User: The site I'm interested in surrounds the conserved serine where an acyl carrier protein normally carries its phosphopantetheine arm. This one is from Chromobacteriaceae, and I have a 76-residue minibinder for it.

Target: MMDAVEKQIFPVEARVLAVMAATLGADVESMRPQASLVDELYADSLELLDMVMALNDAFGIEIGADDIAGIRTVGDVCSAVRQRLAA

Starting binder: MRVELEPKGVNPFVRPILVETDEGELYEFPALILQSKREPGAPLRFWVSESEVNMPEDLLEEAIRLAEELINRERQ

Predicted structure:
């Protein structure tokens, strides 16, 4: 098992942003913590679901619709991943 | 079975679904509205995470079908 993802060699935020860039088709430079997924990155709900499924696979977690309900910004995605990793 | 859709919250694509079964059981769970910007006229559907819903599968399938009928009527 590779626990180094939560340690300093493989920071969680960088991996989250890489998955988000790939699934939402957005540049990492546009993904500031406050950036709105819908209003600024223009994600539709299919793209949000693709993102969540990719994050679940990458981190071995289960983000669901209840988590998505509280996600507006890039920072909210990072927080949701961290919360699931801490569970 | 009766189904209601609650208002959206922070994320515009998530709607809570309320279900009352014929036996009087009540369930509430979040559902993601599947809406593609590339196909704006396509019928809306719901996605749920099965781990967030403790309903028998046949009841959940019926609840989702009714909820999809409701959300698509709201569009008209």
């Amino acid at each position: 098992m590779m626990d180094a993802v939560e340690k300093q060699i493989f920071p969680v935020e960088a991996r989250v942003l890489a998955v988000m860039a790939a699934t939402l088709g957005a540049d990492v430079e546009s993904m500031r913590p406050q950036a709105s997924l819908v209003d600024e990155l223009y994600a539709d709900s299919l793209e949000l679901l693709d993102m969540v499924m990719a994050l679940n696979d990458a981190f071995g977690i289960e983000i669901g619709a209840d988590d998505i309900a509280g996600i507006r910004t890039v920072g909210d995605v990072c927080s949701a991943v961290r919360q699931r990793l801490a569970a | 079975m009766r189904v209601e859709l609650e208002p959206k919250g922070v994320n515009p694509f998530v709607r809570p679904i309320l279900v009352e079964t014929d036996e009087g059981e009540l369930y509430e769970f979040p559902a993601l509205i599947l809406q593609s910007k590339r196909e704006p006229g396509a019928p809306l559907r719901f996605w749920v995470s099965e781990s967030e819903v403790n309903m028998p599968e046949d009841l959940l399938e019926e609840a989702i079908r009714l909820a999809e009928e409701l959300i698509n009527r709201e569009r008209q």

Expert: That serine is target S45. Nearby are the target's hydrophobic L46, L49 and I68, and an acidic stretch with E62, D66 and D67. All structures and binding effects I describe are computed, not measured in a laboratory.

User: What does the binder mutation W47->Y do?

Expert: W47 sits on a strand and rests against target L49, G64 and A65. Predicted affinity falls. Tyrosine reaches only L49, and binder L32 loses contact with target S45 and I68, so the larger ring probably supports the surrounding packing. The starting binder remains the working design, which changes only when a mutant improves on it.

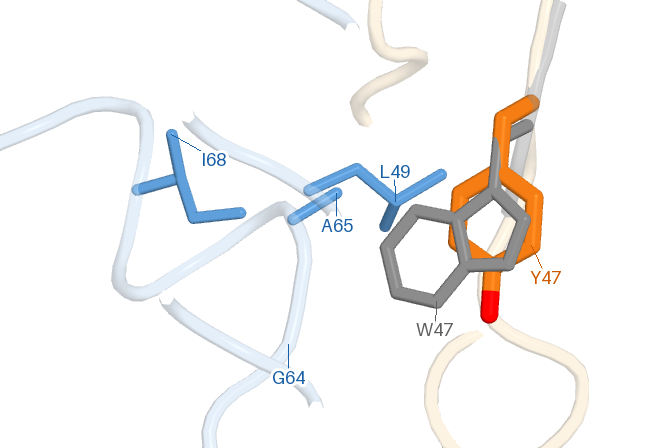
W47->Y beside target L49, G64, A65 and I68, with the old side chain gray, the new one orange and target residues blue. Here and below, any dashes link polar atoms that lie close in one sampled model; the text goes by what most predictions agree on, which may be fewer bonds.

User: And P12->I?

Expert: This loop proline touches target V38. Predicted binding is far weaker, and no reliable bound arrangement emerges. Proline's rigidity may hold the loop in shape.

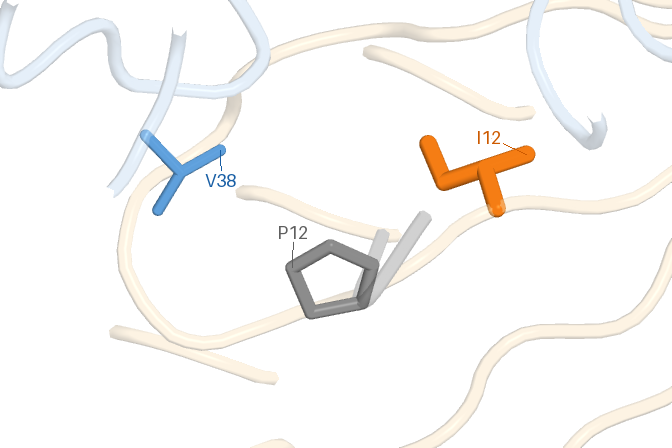
P12->I overlaid on the earlier pose, near target V38.

User: What about V14->I?

Expert: V14, on a strand, lies against target I68 and A69. Predicted affinity is essentially unchanged, so valine stays. Isoleucine touches the same residues. Binder S49 gains a hydrogen bond to target A65's backbone while binder N11 and K37 lose contacts, perhaps an even trade.

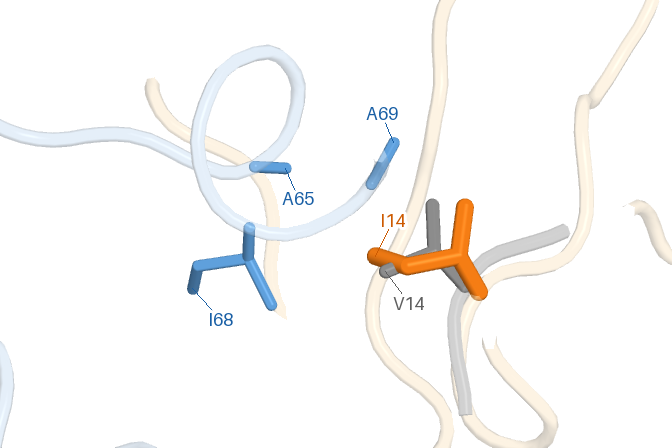
V14->I with target A65, I68 and A69.

User: How does L34->F fare?

Expert: L34 extends from a strand onto target L46. The modelled interaction gets much weaker, with no dependable placement of the binder. The rigid ring may fit this surface less well than leucine.

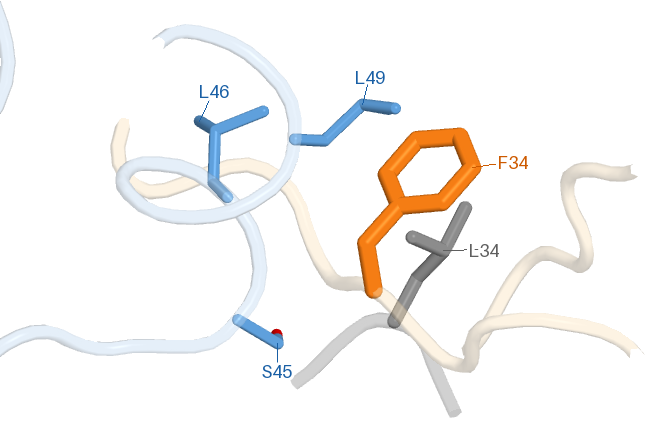
L34->F with target S45, L46 and L49.

User: Suppose N11->D and K37->R come together.

Expert: Both are in loops. N11 touches target I68 and A69 and hydrogen-bonds to their backbone and that of I71. K37 hydrogen-bonds with target Y42 and D44 and forms a salt bridge with E47. Predicted affinity falls sharply, leaving no trustworthy pose. Added negative charge may suit this acidic target poorly, but the pair doesn't separate the two effects.

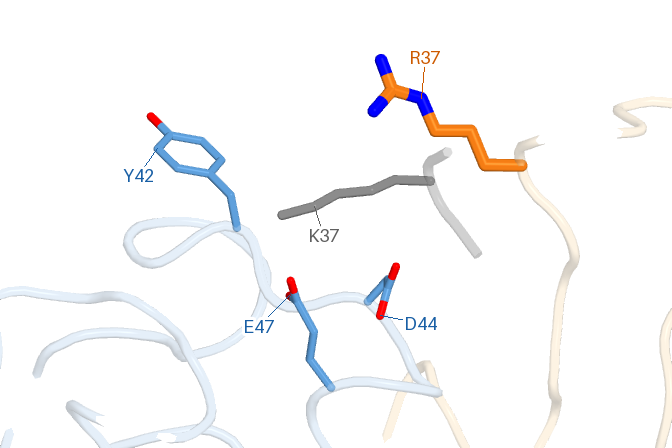
K37->R overlaid on the earlier pose, with target Y42, D44 and E47.

User: What happens with I33->N?

Expert: The backbone of this strand residue hydrogen-bonds to target S45. Predicted affinity rises, and N33 joins the working design. That bond persists, while binder S51 loses its bond to target E62, so the contacts don't explain the gain.

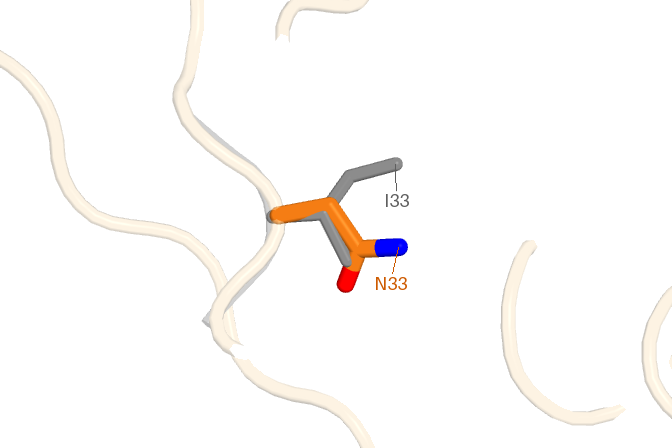
I33->N, with no target residue close enough to draw.

User: And Q35->G?

Expert: Q35, in a loop, bonds to target S45 through its backbone. Predicted binding is weaker. Glycine still bonds to S45 but loses the backbone-to-backbone link, although binder L34 gains contact with target S45 and L49. Glycine's flexibility probably loosens this segment.

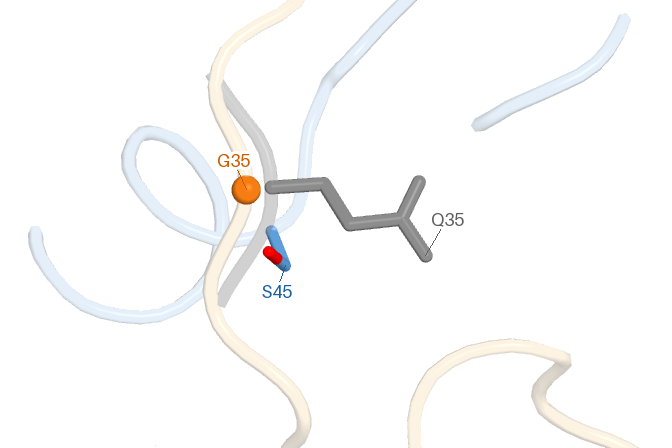
Q35->G beside target S45.

User: What does N11->E do?

Expert: N11 lies against target I68 and A69, bonding to the backbone of A69 and I71. The modelled interaction gets far weaker, and the binder has no convincing pose. Glutamate's side chain cannot donate a hydrogen bond as asparagine's does, and it adds negative charge. Either could also account for the earlier mutant containing aspartate.

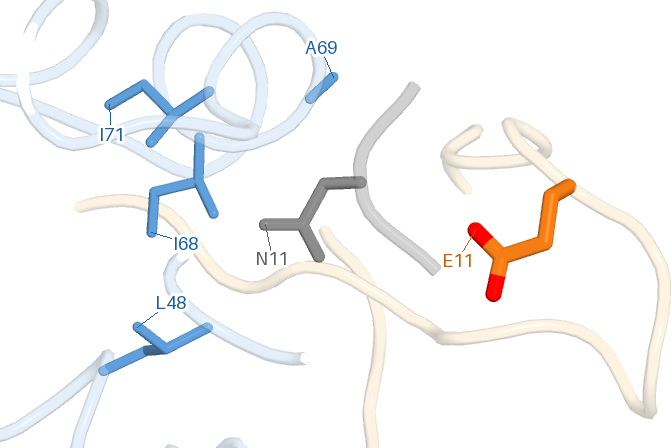
N11->E overlaid on the earlier pose, with target L48, I68, A69 and I71.

User: How about E52->R?

Expert: This loop glutamate touches target G64, A65 and D66 and bonds to the backbone there, close to the like charges of D66 and D67. Predicted binding is stronger, so the working design takes R52. Arginine forms salt bridges with both aspartates and bonds to target E62's backbone, while binder S49 and S51 gain bonds to target A65 and E62. Turning repulsion into attraction likely outweighs sitting near the positive target R84.

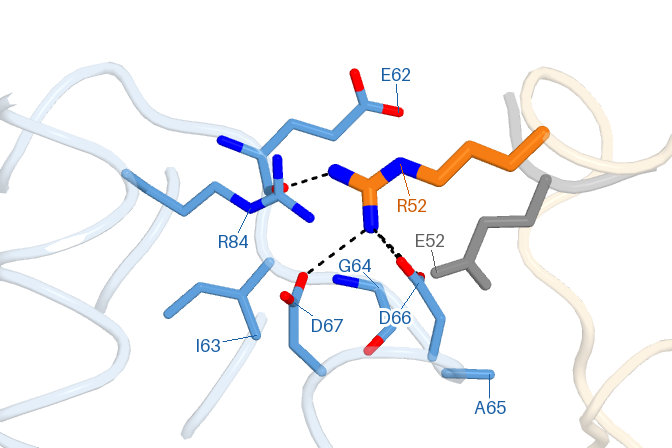
E52->R with target E62, D66, D67 and R84.

User: With R52 present, what does Q35->G do?

Expert: Q35 still has its backbone bonds to target S45. Predicted affinity falls again. The backbone-to-backbone link disappears as before, and new contacts from binder N11 to target I68 and binder L34 to target S45 apparently don't compensate.

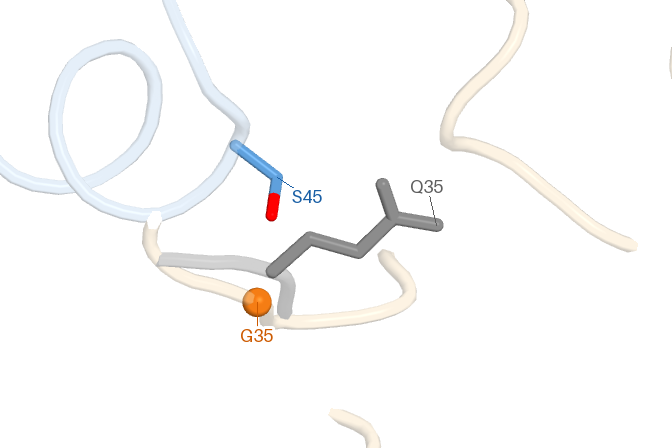
Q35->G near target S45.

User: What about E39->D with E61->Y?

Expert: Neither binder E39, in a loop, nor E61, in the helix, touches the target consistently. The modelled interaction gets stronger, and both mutations enter the working design. The new residues make no lasting contact either, so the gain is unexplained and can't be assigned to one of them.

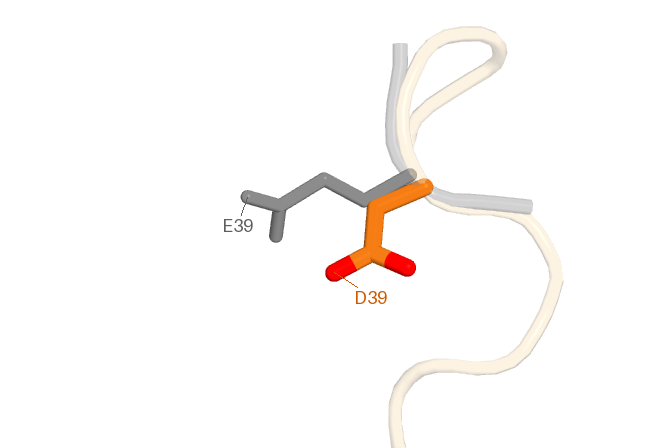
E39->D, with no target residue within drawing range.

User: And Q35->G combined with R52->E?

Expert: Q35 bonds to target S45, and R52 pairs with target D66 and D67. Predicted affinity falls steeply. Glycine keeps a bond to S45 and adds one to target L46's backbone, while glutamate puts negative charge back beside the aspartates. Binder V10, L32 and S49 also lose contacts. Repulsion is a plausible cause, though both mutations may contribute.

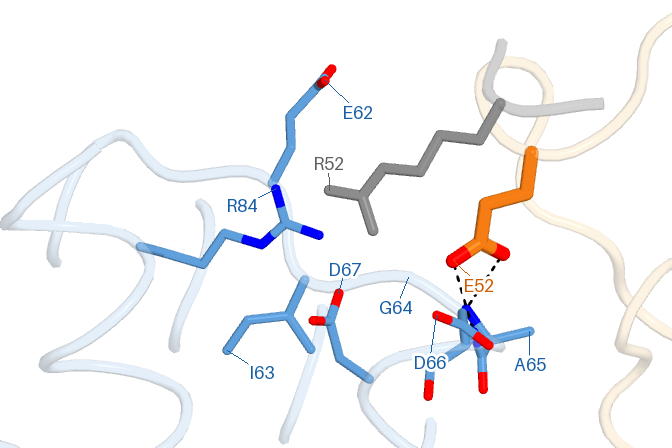
R52->E with target E62, G64, A65, D66 and D67.

User: What comes of N33->P?

Expert: N33 meets target S45 through a backbone hydrogen bond. Predicted binding is much weaker. Proline keeps that bond, but binder V10 leaves target G70 and R72, and binder N11 trades contact with target I68 for a bond to A69. Proline may distort the strand and shift how the binder sits.

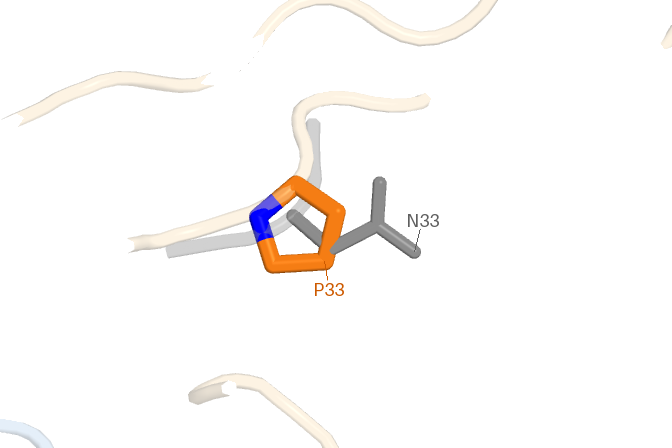
N33->P, with no target residue near enough to show.

User: What does R52->E do alone?

Expert: R52 has its salt bridges to target D66 and D67 and its bond to E62. The modelled interaction gets far weaker. Glutamate touches target G64 and D66 but sits near D67's like charge, and binder V10 and S49 lose contacts. This mutation suffices for a large loss without G35, probably through charge reversal.

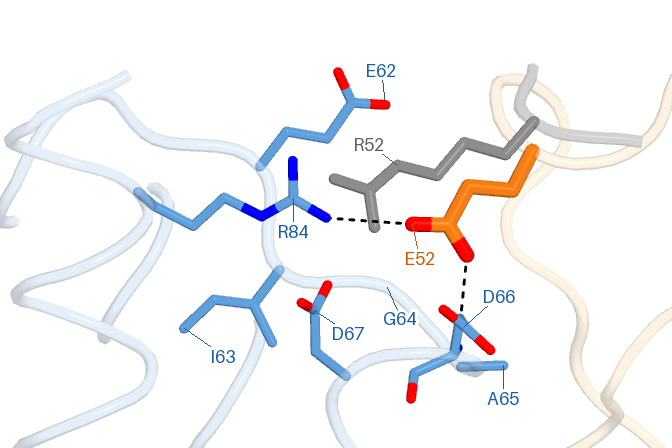
R52->E beside target E62, G64, D66 and D67.

User: How does S36->K fare?

Expert: S36, in a loop, touches target L46. Predicted affinity falls. Lysine keeps that contact, but neighbouring binder K37 loses its hydrogen bonds to target Y42 and D44. The long side chain may disturb the loop, so positive charge doesn't seem to help everywhere.

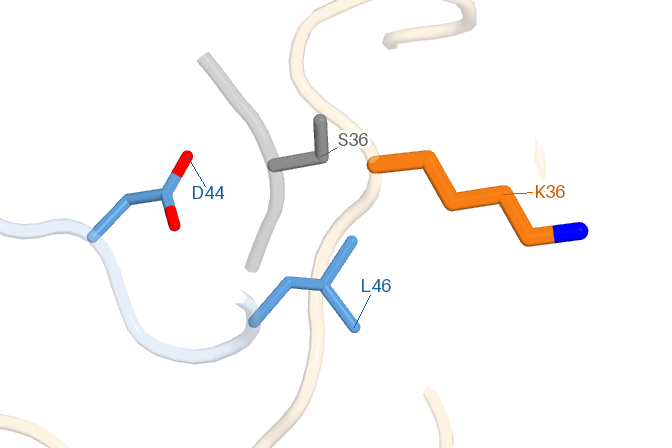
S36->K with target D44 and L46.

User: And L66->R?

Expert: Binder L66 is in the helix and has no persistent target contact. Predicted binding stays about level, and leucine is retained. Arginine finds no steady partner either, which likely explains the indifference.

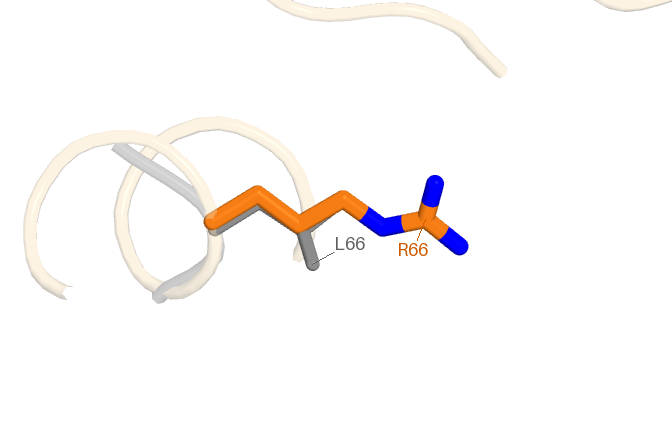
L66->R, with no target residue close enough to appear.

User: What about R52->I?

Expert: R52 engages target E62, D66 and D67. Predicted binding is weaker. Isoleucine merely rests on D66, without salt bridges, and binder V10 loses target G70. The drop is smaller than with glutamate, suggesting a preference for positive over neutral, and neutral over negative.

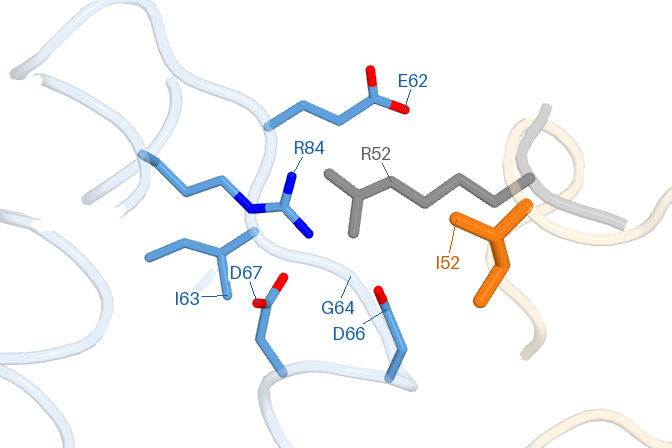
R52->I with target E62, D66, D67 and R84.

User: What happens with L34->F plus K37->L?

Expert: L34 now lies against target L46 and L49, while K37 bonds to target Y42 and D44. Predicted affinity falls a long way. Phenylalanine contacts target S45, L46 and L49, but L37 only grazes L46 and loses lysine's bonds. Binder V10, N11 and L32 lose contacts too. L34->F alone is very costly in the starting binder, so the share due to K37->L is uncertain.

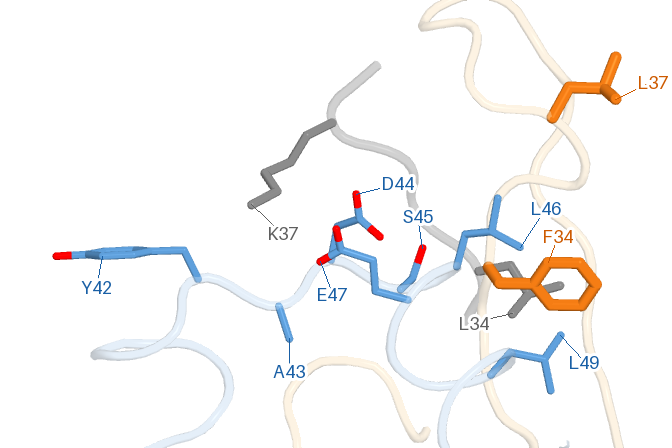
L34->F and K37->L with target Y42, D44, S45, L46 and L49.

User: Which design comes out best overall?

Expert: The working design with I33->N, E39->D, E52->R and E61->Y, whose predicted binding is far stronger than the starting binder's. Its interface is modelled with confidence.

Final binder: MRVELEPKGVNPFVRPILVETDEGELYEFPALNLQSKRDPGAPLRFWVSESRVNMPEDLLYEAIRLAEELINRERQ

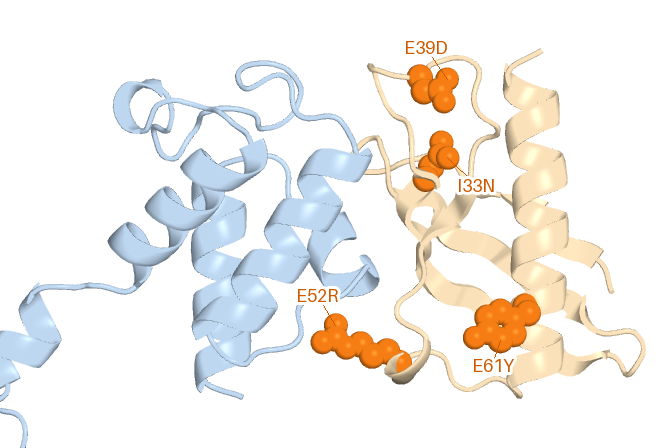
The whole final complex, with the target pale blue, the binder pale orange and side chains that differ from the start as orange spheres.

User: So what does this target want from a binder?

Expert: The predictions favor arginine at binder position 52, facing target D66 and D67. They favor tryptophan at 47 against target L49, G64 and A65, and leucine at 34 against target L46 and L49. Binder F13 and L32 add hydrophobic contacts, though no mutant tests them, and position 14 accepts valine or isoleucine.

Target S45 is held by the binder's backbone, with asparagine preferred at 33 and glutamine over glycine at 35. In the binder's loops, the predictions favor keeping N11's neutral amide, P12's ring and the small S36. K37 bonds to target Y42 and D44, but is never changed alone, and D39 and Y61 are supported only as a pair.

For predicted affinity, the things to avoid in the binder are negative charge at 11 or 52, isoleucine at 12 or 52, proline at 33, phenylalanine at 34, glycine at 35, lysine at 36 and the smaller tyrosine ring at 47.